Nanobody substitutions against a bacterial DinB-like protein

The target is a bacterial DinB-like domain-containing protein, possibly a single domain of it: MLEPAVVTPAGLTIARPEPGEYAPYYEGYISLITGCDILATLDGQRRQMMLLLSGRDESDGDIRYAPDKWSAKEVLGHVCDAERIFAYRALRISRGDRTPIEGFEQDDYVKNGPFARAPLAEIIEDYIAVRRATLTLLRNLDEEAWARRGVANKNEITVRALAYIIAGHELHHRRILEGKYFSRR

The starting nanobody: EVQLVESGGGLVQPGGSLTLSCAASGFTVSSYFMAWYRQAPGKKRELVAYISTYGYTDYMDSVKGRFTISRDNAKNSVYLQMNSLRAEDTAVYYCAKLNFNPSKDSSDRRNYWGQGTLVTVSS

Co-folded model of the target and the binder:
């Protein structure tokens, strides 16, 4: 009988990042992740996001809980953008590339991105594709690659820290979507 | 008018197999996320599997590796192949059209459900 679609190599244990493997700013995301298997966590989040989004219609994607806040579509689009960037950092650092990687201006990405005008289904398709690409990148890494350290947004960071940040960043935004966008009372 | 008609349910012994079918009319199945849900007696309806417009599939953990969702665009139909059935798979299974696509009016804003088909796994 097959278990979850994501399969880790036998004997490879991916430890949680220690303090010092990421800028303190990321503690708010990493601390949200309590599971012991980051690849299983990332895989399971696809189903958790689909559970949240199933039953939402196109107009729910346009909800903003305050005038200055992103729409639900823009939040989901931001989750996709951020994961691409974190996965890109993980790619380069896992290959031993120590060239500093610059940060990005997330508000500009959302403002100039297609999220507000795109169908909700297309943003969900992008989310599925991005997470699938992240999983295939990460599940083939060896222990040395997971522990590699590089520089992004002027801070040192490890590949395993980036994996936890991807998971925690999504959980953070999924809770906001559930609690502030979709909790219509 | 959107209609979803499930069929293929029945009584089967543990370890057995069934194929559920969902015939759709009033829309094109490949243009929407399609899903199977199930509801066991006394429990809430839960998502079992879905297939995206690009053909990507995913499954709840308890059925992964045993169930396969698929679609046949020529027949405008969605299927759930269920293998290695267990007693806990006993439920009414519902086919669903998920409304994530752009809408010209409010009629495209709702998920649509079939009437359900009963699967009983019992020795």
């Amino acid at each position: 009988m097959l278990e979850p679609a994501v399969v880790t190599p036998a004997g490879l244990t991916i430890a949680r990042p220690e303090p010092g493997e990421y800028a303190p700013y990321y503690e708010g995301y990493i601390s949200l992740i309590t599971g012991c298997d980051i690849l299983a966590t990332l895989d399971g989040q696809r189903r958790q996001m689909m559970l949240l989004l199933s039953g939402r219609d196109e107009s729910d994607g346009d909800i903003r809980y305050a005038p200055d806040k992103w729409s639900a579509k823009e939040v989901l689009g931001h989750v996709c953008d951020a994961e691409r960037i974190f996965a890109y950092r993980a790619l380069r650092i896992s290959r031993g590339d120590r060239t500093p990687i610059e940060g990005f201006e997330q508000d500009d990405y959302v403002k100039n991105g297609p999220f507000a005008r795109a169908p909700l289904a297309e943003i969900i398709e992008d989310y599925i594709a991005v997470r699938r690409a992240t999983l295939t990148l990460l599940r083939n890494l060896d222990e040395e690659a997971w522990a590699r350290r590089g520089v992004a947004n002027k801070n040192e960071i490890t590949v395993r820290a980036l994996a936890y940040i991807i998971a925690g960043h999504e959980l953070h935004h999924r809770r906001i979507l559930e609690g502030k966008y979709f909790s219509r009372r | 008018e959107v209609q979803l008609v499930e069929s293929g349910g029945g009584l089967v012994q543990p370890g057995g197999s069934l194929t559920l079918s969902c015939a759709a009319s009033g829309f094109t199945v490949s243009s929407y996320f399609m899903a199977w849900y199930r509801q066991a007696p006394g429990k809430k309806r839960e998502l079992v599997a879905y297939i995206s417009t690009y053909g990507y599939t995913d499954y709840m953990d308890s059925v992964k590796g045993r169930f396969t969702i698929s679609r046949d665009n020529a027949k405008n139909s969605v299927y759930l192949q269920m293998n290695s059935l267990r007693a806990e798979d006993t439920a009414v299974y519902y086919c669903a059209k998920l409304n994530f696509n752009p809408s010209k009016d409010s009629s495209d804003r709702r998920n649509y459900w079939g009437q359900g088909t009963l699967v009983t796994v019992s020795s």

Residues are numbered sequentially along each chain, not by an antibody scheme. The site is mostly helical. Target Met50, Leu51, Ala121, Ile124 and Ile128 form a hydrophobic patch, bordered by basic Arg46, Arg47 and Arg132 and acidic Asp43, Asp57, Glu58, Glu122 and Glu125. The binder covers the patch with Phe33, Leu47, Tyr50, Tyr56 and Phe100, while its CDR2 loop hydrogen-bonds to target Glu122 and Glu125. All structures and binding changes here are computed, not measured.

The first variant changes Ser52 to Thr, Lys104 to Arg and Arg109 to Lys, and is predicted to bind more tightly. In CDR2, Thr52 keeps the hydrogen bond to target Glu125 and now also packs against it, plausibly through its extra methyl group. In CDR3, position 104 has no lasting contact before or after, and Lys109 nearly loses touch with target Asp57. No single substitution can take the credit, and all three enter the running best.

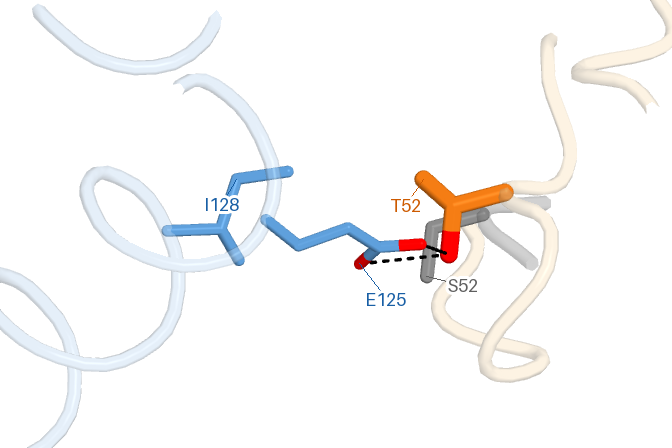
Ser52 to Thr beside target Glu125 and Ile128, with the old side chain gray, the new one orange and target residues blue. Each close-up shows one of several predicted models, with close polar atoms joined by dashes; some don't hold up in repeat predictions, and the text doesn't count them.

Changing Tyr54 to Arg, Phe100 to Ile and Asn101 to Ser sharply decreases predicted affinity. Arg54 trades a hydrogen bond to target Glu122 for a salt bridge. In CDR3, Ile100 still meets target Ala121 and Ile124 but gives up Met50, Leu53, Ser54, Leu120 and a backbone hydrogen bond to Ala121. Position 101 stays marginal. The lost packing may contribute, and the variant is dropped.

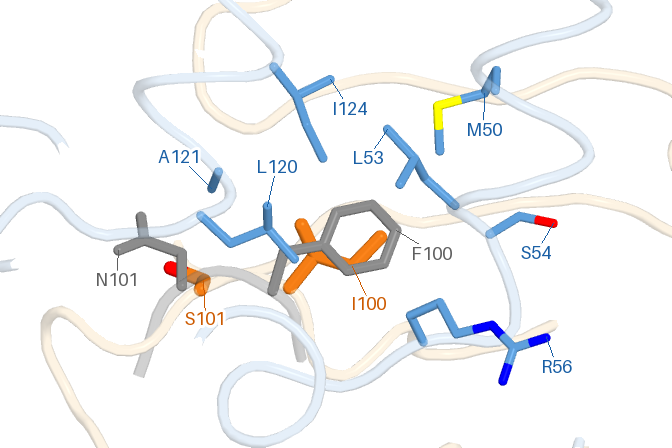
Phe100 to Ile and Asn101 to Ser, with target Met50, Leu53, Ala121 and Ile124.

With Thr53 to Ile and Pro102 to Phe, the nanobody is predicted to bind much more tightly. Ile53 loses a side-chain hydrogen bond to target Glu125 but keeps the backbone one. Where proline lay against target Glu58, Phe102 rests on Ala121, Glu122 and Glu125, so its ring probably helps by covering more of that helix. Binder Tyr56 also gains target Ala129 while losing its bond to Arg46, and binder Arg104 reaches target Pro119. Both substitutions join the running best.

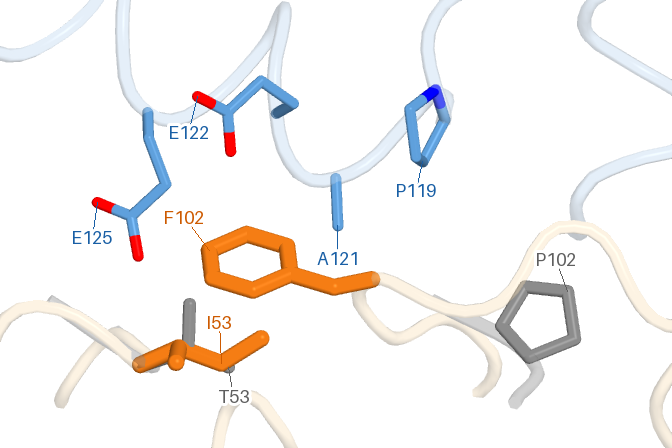
Pro102 to Phe and Thr53 to Ile near target Ala121, Glu122 and Glu125, with the old binder laid onto the new pose.

Tyr54 to Arg with Ser107 to Asn is computed to be strongly unfavorable. Arg54 again forms a salt bridge with target Glu122 and keeps the Glu125 contacts, while position 107 in CDR3 stays clear of the target. The contacts do not explain the loss, though an exposed ion pair need not repay the cost of shedding water. Neither substitution is kept.

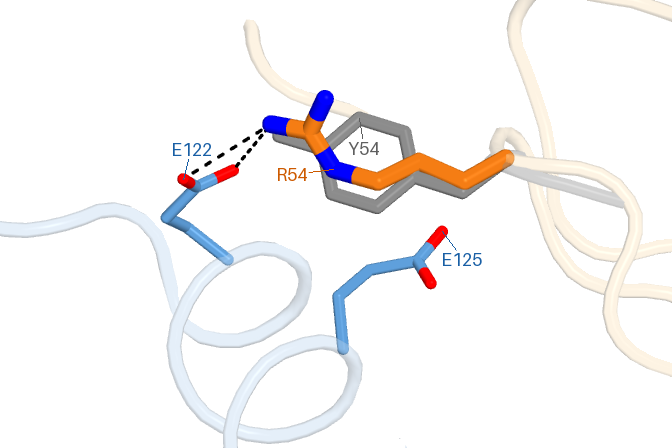
Tyr54 to Arg beside target Glu122 and Glu125.

The next variant makes Asp105 to His, Ser107 to Glu and Lys109 to Gln, all in CDR3, and is predicted to bind more weakly. Positions 105 and 107 form no stable contact in either design, and Gln109 lies against target Asp57 as lysine did. A less positive loop tip may suit this acidic edge less well. The running best stands.

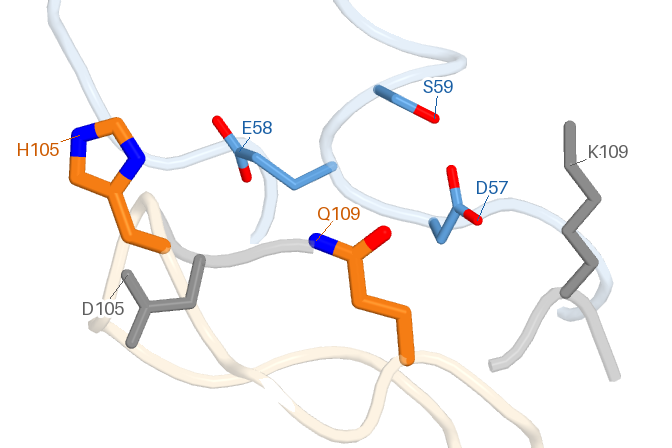
Lys109 to Gln and Asp105 to His near target Asp57, Glu58 and Ser59, with the old binder laid onto the new pose.

After Tyr56 to Leu and Arg104 to Lys, predicted affinity decreases greatly. Leu56 holds target Ile128 and Ala129 but falls short of Arg132. In the running best, Arg104 forms a salt bridge with target Glu58 and lies along Arg117, Ala118 and Pro119. Lysine still hydrogen-bonds to the backbone there, but loses the salt bridge and part of the packing. Either loss could matter, and both substitutions are discarded.

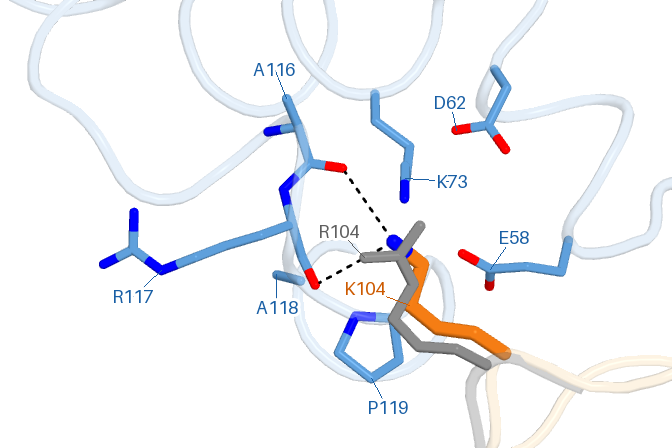
Arg104 to Lys among target Glu58, Lys73, Arg117 and Pro119.

Combining Ile53 to Tyr, Tyr54 to Asn and Arg104 to Tyr is computed to be highly unfavorable. The original residues engage target Glu125, Glu122 and Glu58, so both CDR2 and CDR3 are disturbed at once. The variant cannot be placed reliably on the target, leaving its new contacts unknown, and it is set aside.

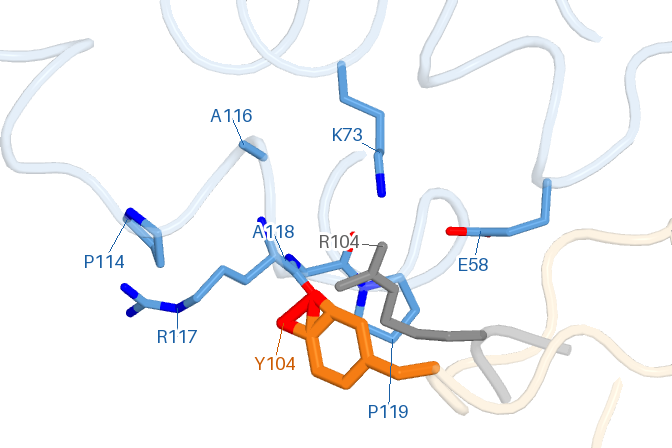
Arg104 to Tyr, with target Glu58, Arg117 and Pro119.

A variant carrying Tyr56 to Asn, Ser103 to Gly and Arg104 to Lys is predicted to bind far more weakly. Asn56 gains hydrogen bonds to target Glu125 and Arg132 but leaves Ala129. Ser103 only grazed the target, and now neither Gly103 nor Lys104 holds on to it, perhaps because glycine loosens the loop. The new bonds apparently do not make up for what is lost, and the running best is unchanged.

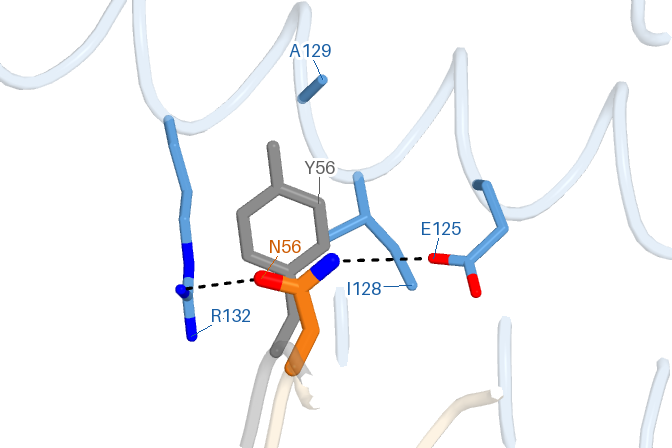
Tyr56 to Asn, with target Glu125, Ile128, Ala129 and Arg132.

Ile53 to Arg together with Phe102 to Pro brings a large decrease in predicted affinity. Arg53 adds a salt bridge to target Glu122, but the restored proline merely brushes Pro119 and abandons the helix that phenylalanine covered. Binder Arg104 also lets go of target Arg117. This supports a role for the Phe102 ring without isolating it, and Ile53 and Phe102 stay.

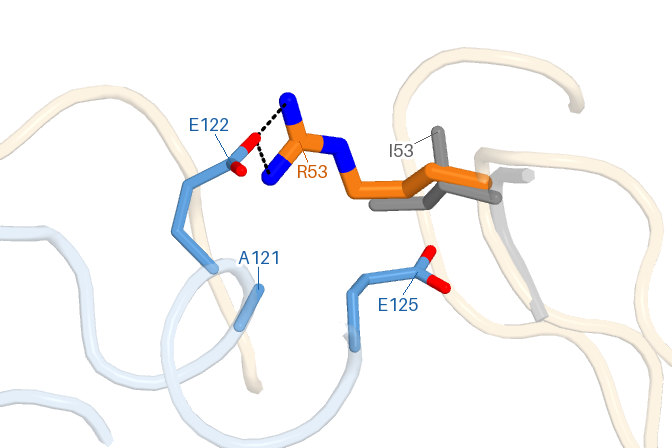
Ile53 to Arg near target Ala121, Glu122 and Glu125.

Tyr54 to Arg and Phe100 to Ile, now tried as a pair, are computed to be unfavorable. Arg54 makes its salt bridge to target Glu122, and binder Tyr56 slips off target Ala129. In the running best, Phe100 touches only target Ala121 and Ile124, which isoleucine matches. That may be why the penalty is smaller than in the earlier variant containing both substitutions. The pair is not adopted.

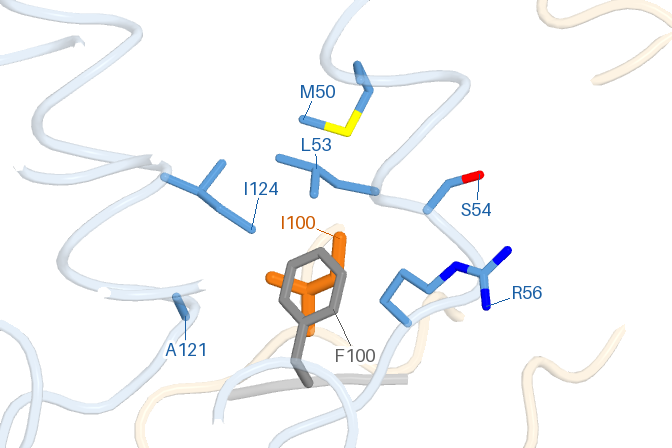
Phe100 to Ile, with target Met50, Ala121 and Ile124.

With Thr52 to Leu and Ser107 to Thr, the binder is predicted to bind much more weakly. Leu52 presses against target Glu125 and Ile128 but has no hydroxyl to offer the glutamate. Since position 107 remains out of contact, the missing hydrogen bond or the added bulk at 52 is the likelier cause. The variant is dropped.

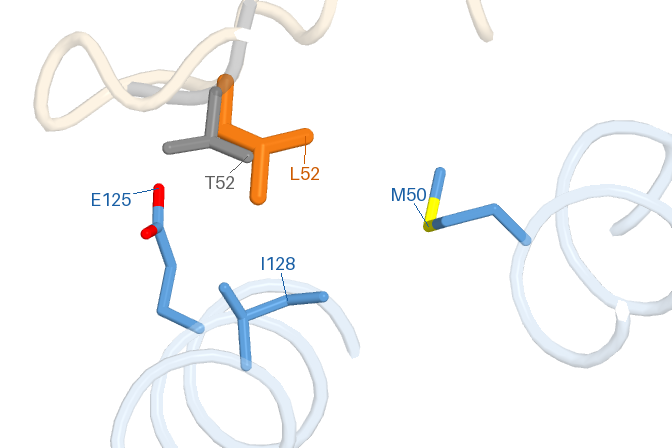
Thr52 to Leu beside target Met50, Glu125 and Ile128.

Changing Asp58 to Glu, Asn99 to His and Asn101 to His decreases predicted affinity steeply. In the running best, CDR2 Asp58 forms salt bridges with target Arg46 and Arg47, while CDR3 Asn99 rests on target Asp57 and Asn101 is peripheral. A longer acid might fit the arginines poorly, but the modelled complex is too uncertain to show a cause. Nothing is carried forward.

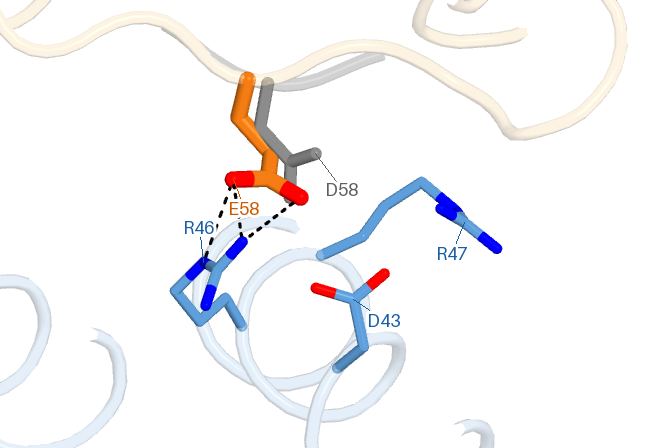
Asp58 to Glu, with target Asp43, Arg46 and Arg47.

Phe100 to Trp plus Arg104 to Tyr is computed to be strongly unfavorable. Tryptophan extends the packing to target Met50, Leu53, Ser54 and Leu120 and hydrogen-bonds to the Arg56 backbone. Tyr104, however, loses the salt bridge to target Glu58 and only skims Arg117. That loss may outweigh the larger ring's contacts, or the ring may carry its own cost. The running best stands.

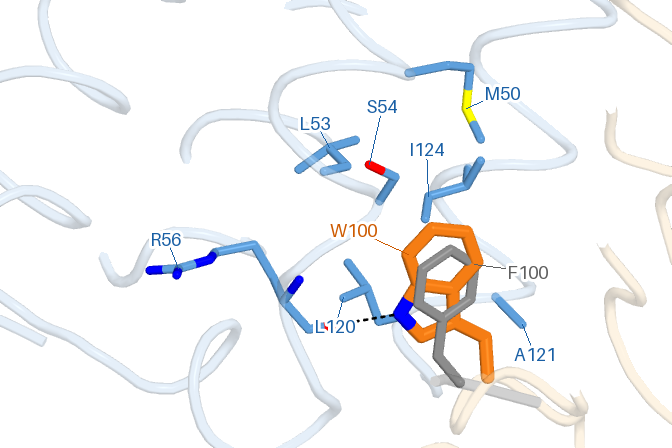
Phe100 to Trp among target Met50, Leu53, Arg56 and Ile124.

Tyr59 to Glu and Phe100 to Thr leave predicted affinity about the same. Position 59 in CDR2 hardly reaches target Arg47 either way. Thr100 keeps target Ala121 and exchanges Ile124 for hydrogen bonds to the Gly55 and Arg56 backbone, while binder Met60 gains target Arg47 and Leu51. An aromatic ring at 100 thus seems dispensable in this setting, but the variant does not replace the running best.

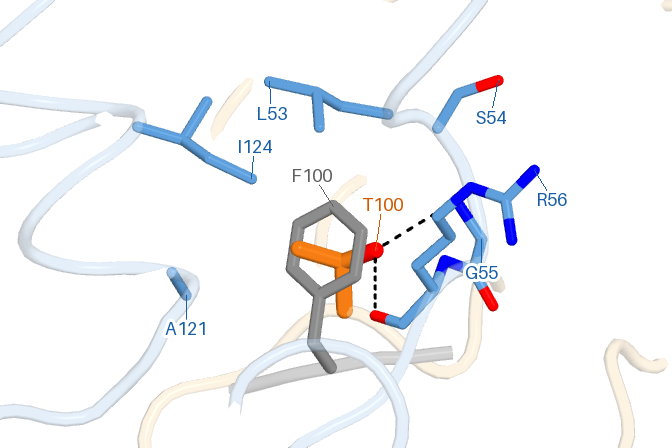
Phe100 to Thr near target Gly55, Arg56, Ala121 and Ile124.

A variant with Tyr50 to Leu and Phe102 to Ile is predicted to bind far more weakly. Leu50 in CDR2 still meets target Met50, but Ile102 makes only faint contact with target Pro119 and Glu122, and binder Asp58 loses its salt bridge to target Arg47. Hydrophobicity alone appears not to replace the flat ring at 102, although position 50 may share the blame. Both are discarded.

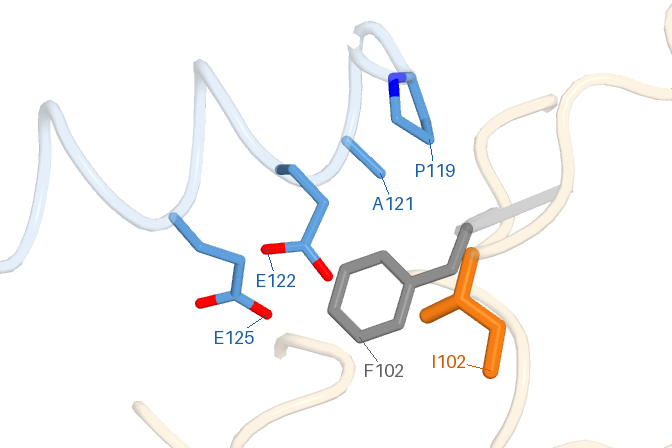
Phe102 to Ile, with target Pro119, Ala121, Glu122 and Glu125.

Phe33 to Tyr, Asp58 to Glu and Ser107 to His together are computed to be very unfavorable. Phe33 in CDR1 sits against target Met50, Ile124 and Glu125, where an added hydroxyl could be hard to bury, and Glu58 again alters the partner of the target arginines. Ser107 had no contact to lose. With no dependable binding geometry these explanations are conjecture, and the variant is set aside.

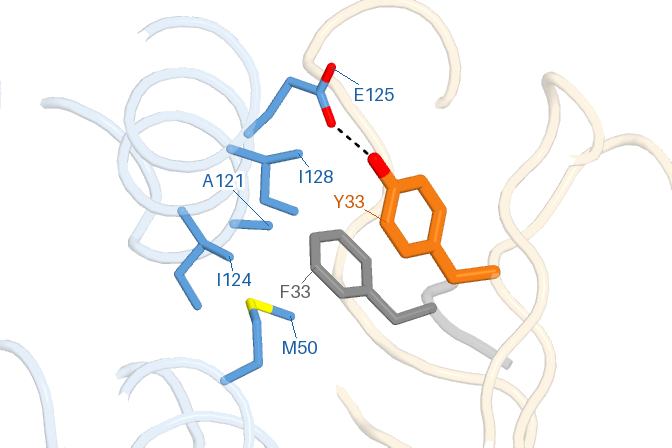
Phe33 to Tyr, with target Met50, Ile124, Glu125 and Ile128.

On changing Thr52 to Arg and Ser107 to Asn, predicted affinity decreases greatly. Arginine could in principle pair with target Glu125, but may be too long for the space where threonine bonds to it. The binder's placement is too doubtful to confirm this, and neither substitution is kept.

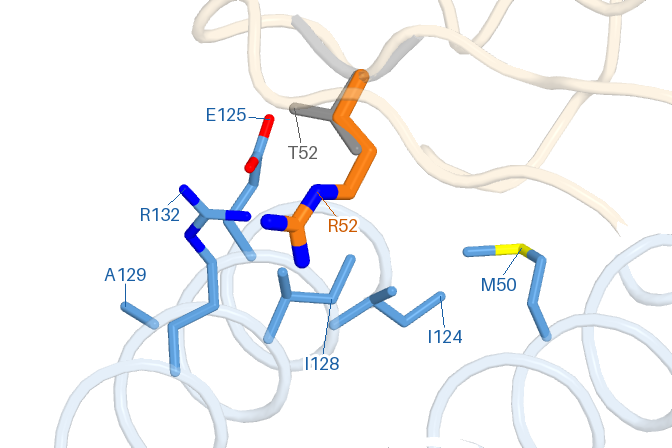
Thr52 to Arg near target Glu125, Ile128 and Arg132, with the variant laid onto the earlier design's pose.

The overall best design carries Ser52 to Thr, Thr53 to Ile, Pro102 to Phe, Lys104 to Arg and Arg109 to Lys. It is predicted to bind much more tightly than the start, with moderate confidence in its modelled interface.

Its sequence: EVQLVESGGGLVQPGGSLTLSCAASGFTVSSYFMAWYRQAPGKKRELVAYITIYGYTDYMDSVKGRFTISRDNAKNSVYLQMNSLRAEDTAVYYCAKLNFNFSRDSSDKRNYWGQGTLVTVSS

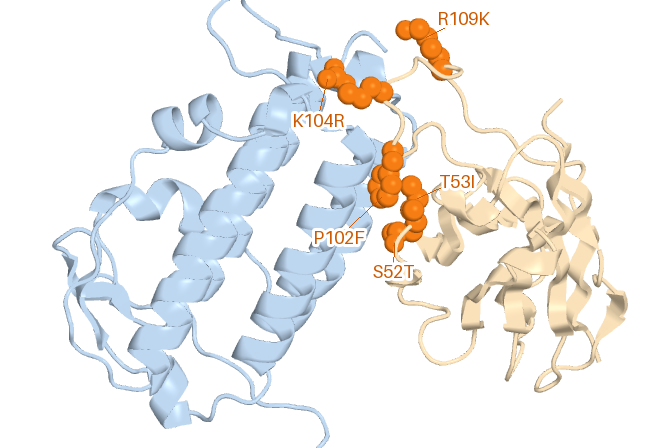
The final complex, with the target pale blue, the binder pale orange and side chains that differ from the start as orange spheres.

The predictions favor a binder that covers the target helix from Ala121 to Arg132 with aromatic side chains, at Phe33, Tyr54, Tyr56 and Phe102, with Tyr50 over target Met50. They favor a small hydroxyl-bearing residue at 52 and the backbone of 53 and 54 as partners for target Glu125. At the edges they favor Asp58 against target Arg46 and Arg47, and Arg104 between target Glu58 and the stretch from Arg117 to Pro119. Position 100 appears more adaptable.

The predictions argue against bulk at 52, arginine at 54, a longer acid at 58, and giving up the rings at 56 and 102 or the arginine at 104. Because substitutions came in groups, each preference is an inference. Taken together they favor preserving this aromatic cover and the existing charge pairs over trading them for a new salt bridge or hydrogen bond.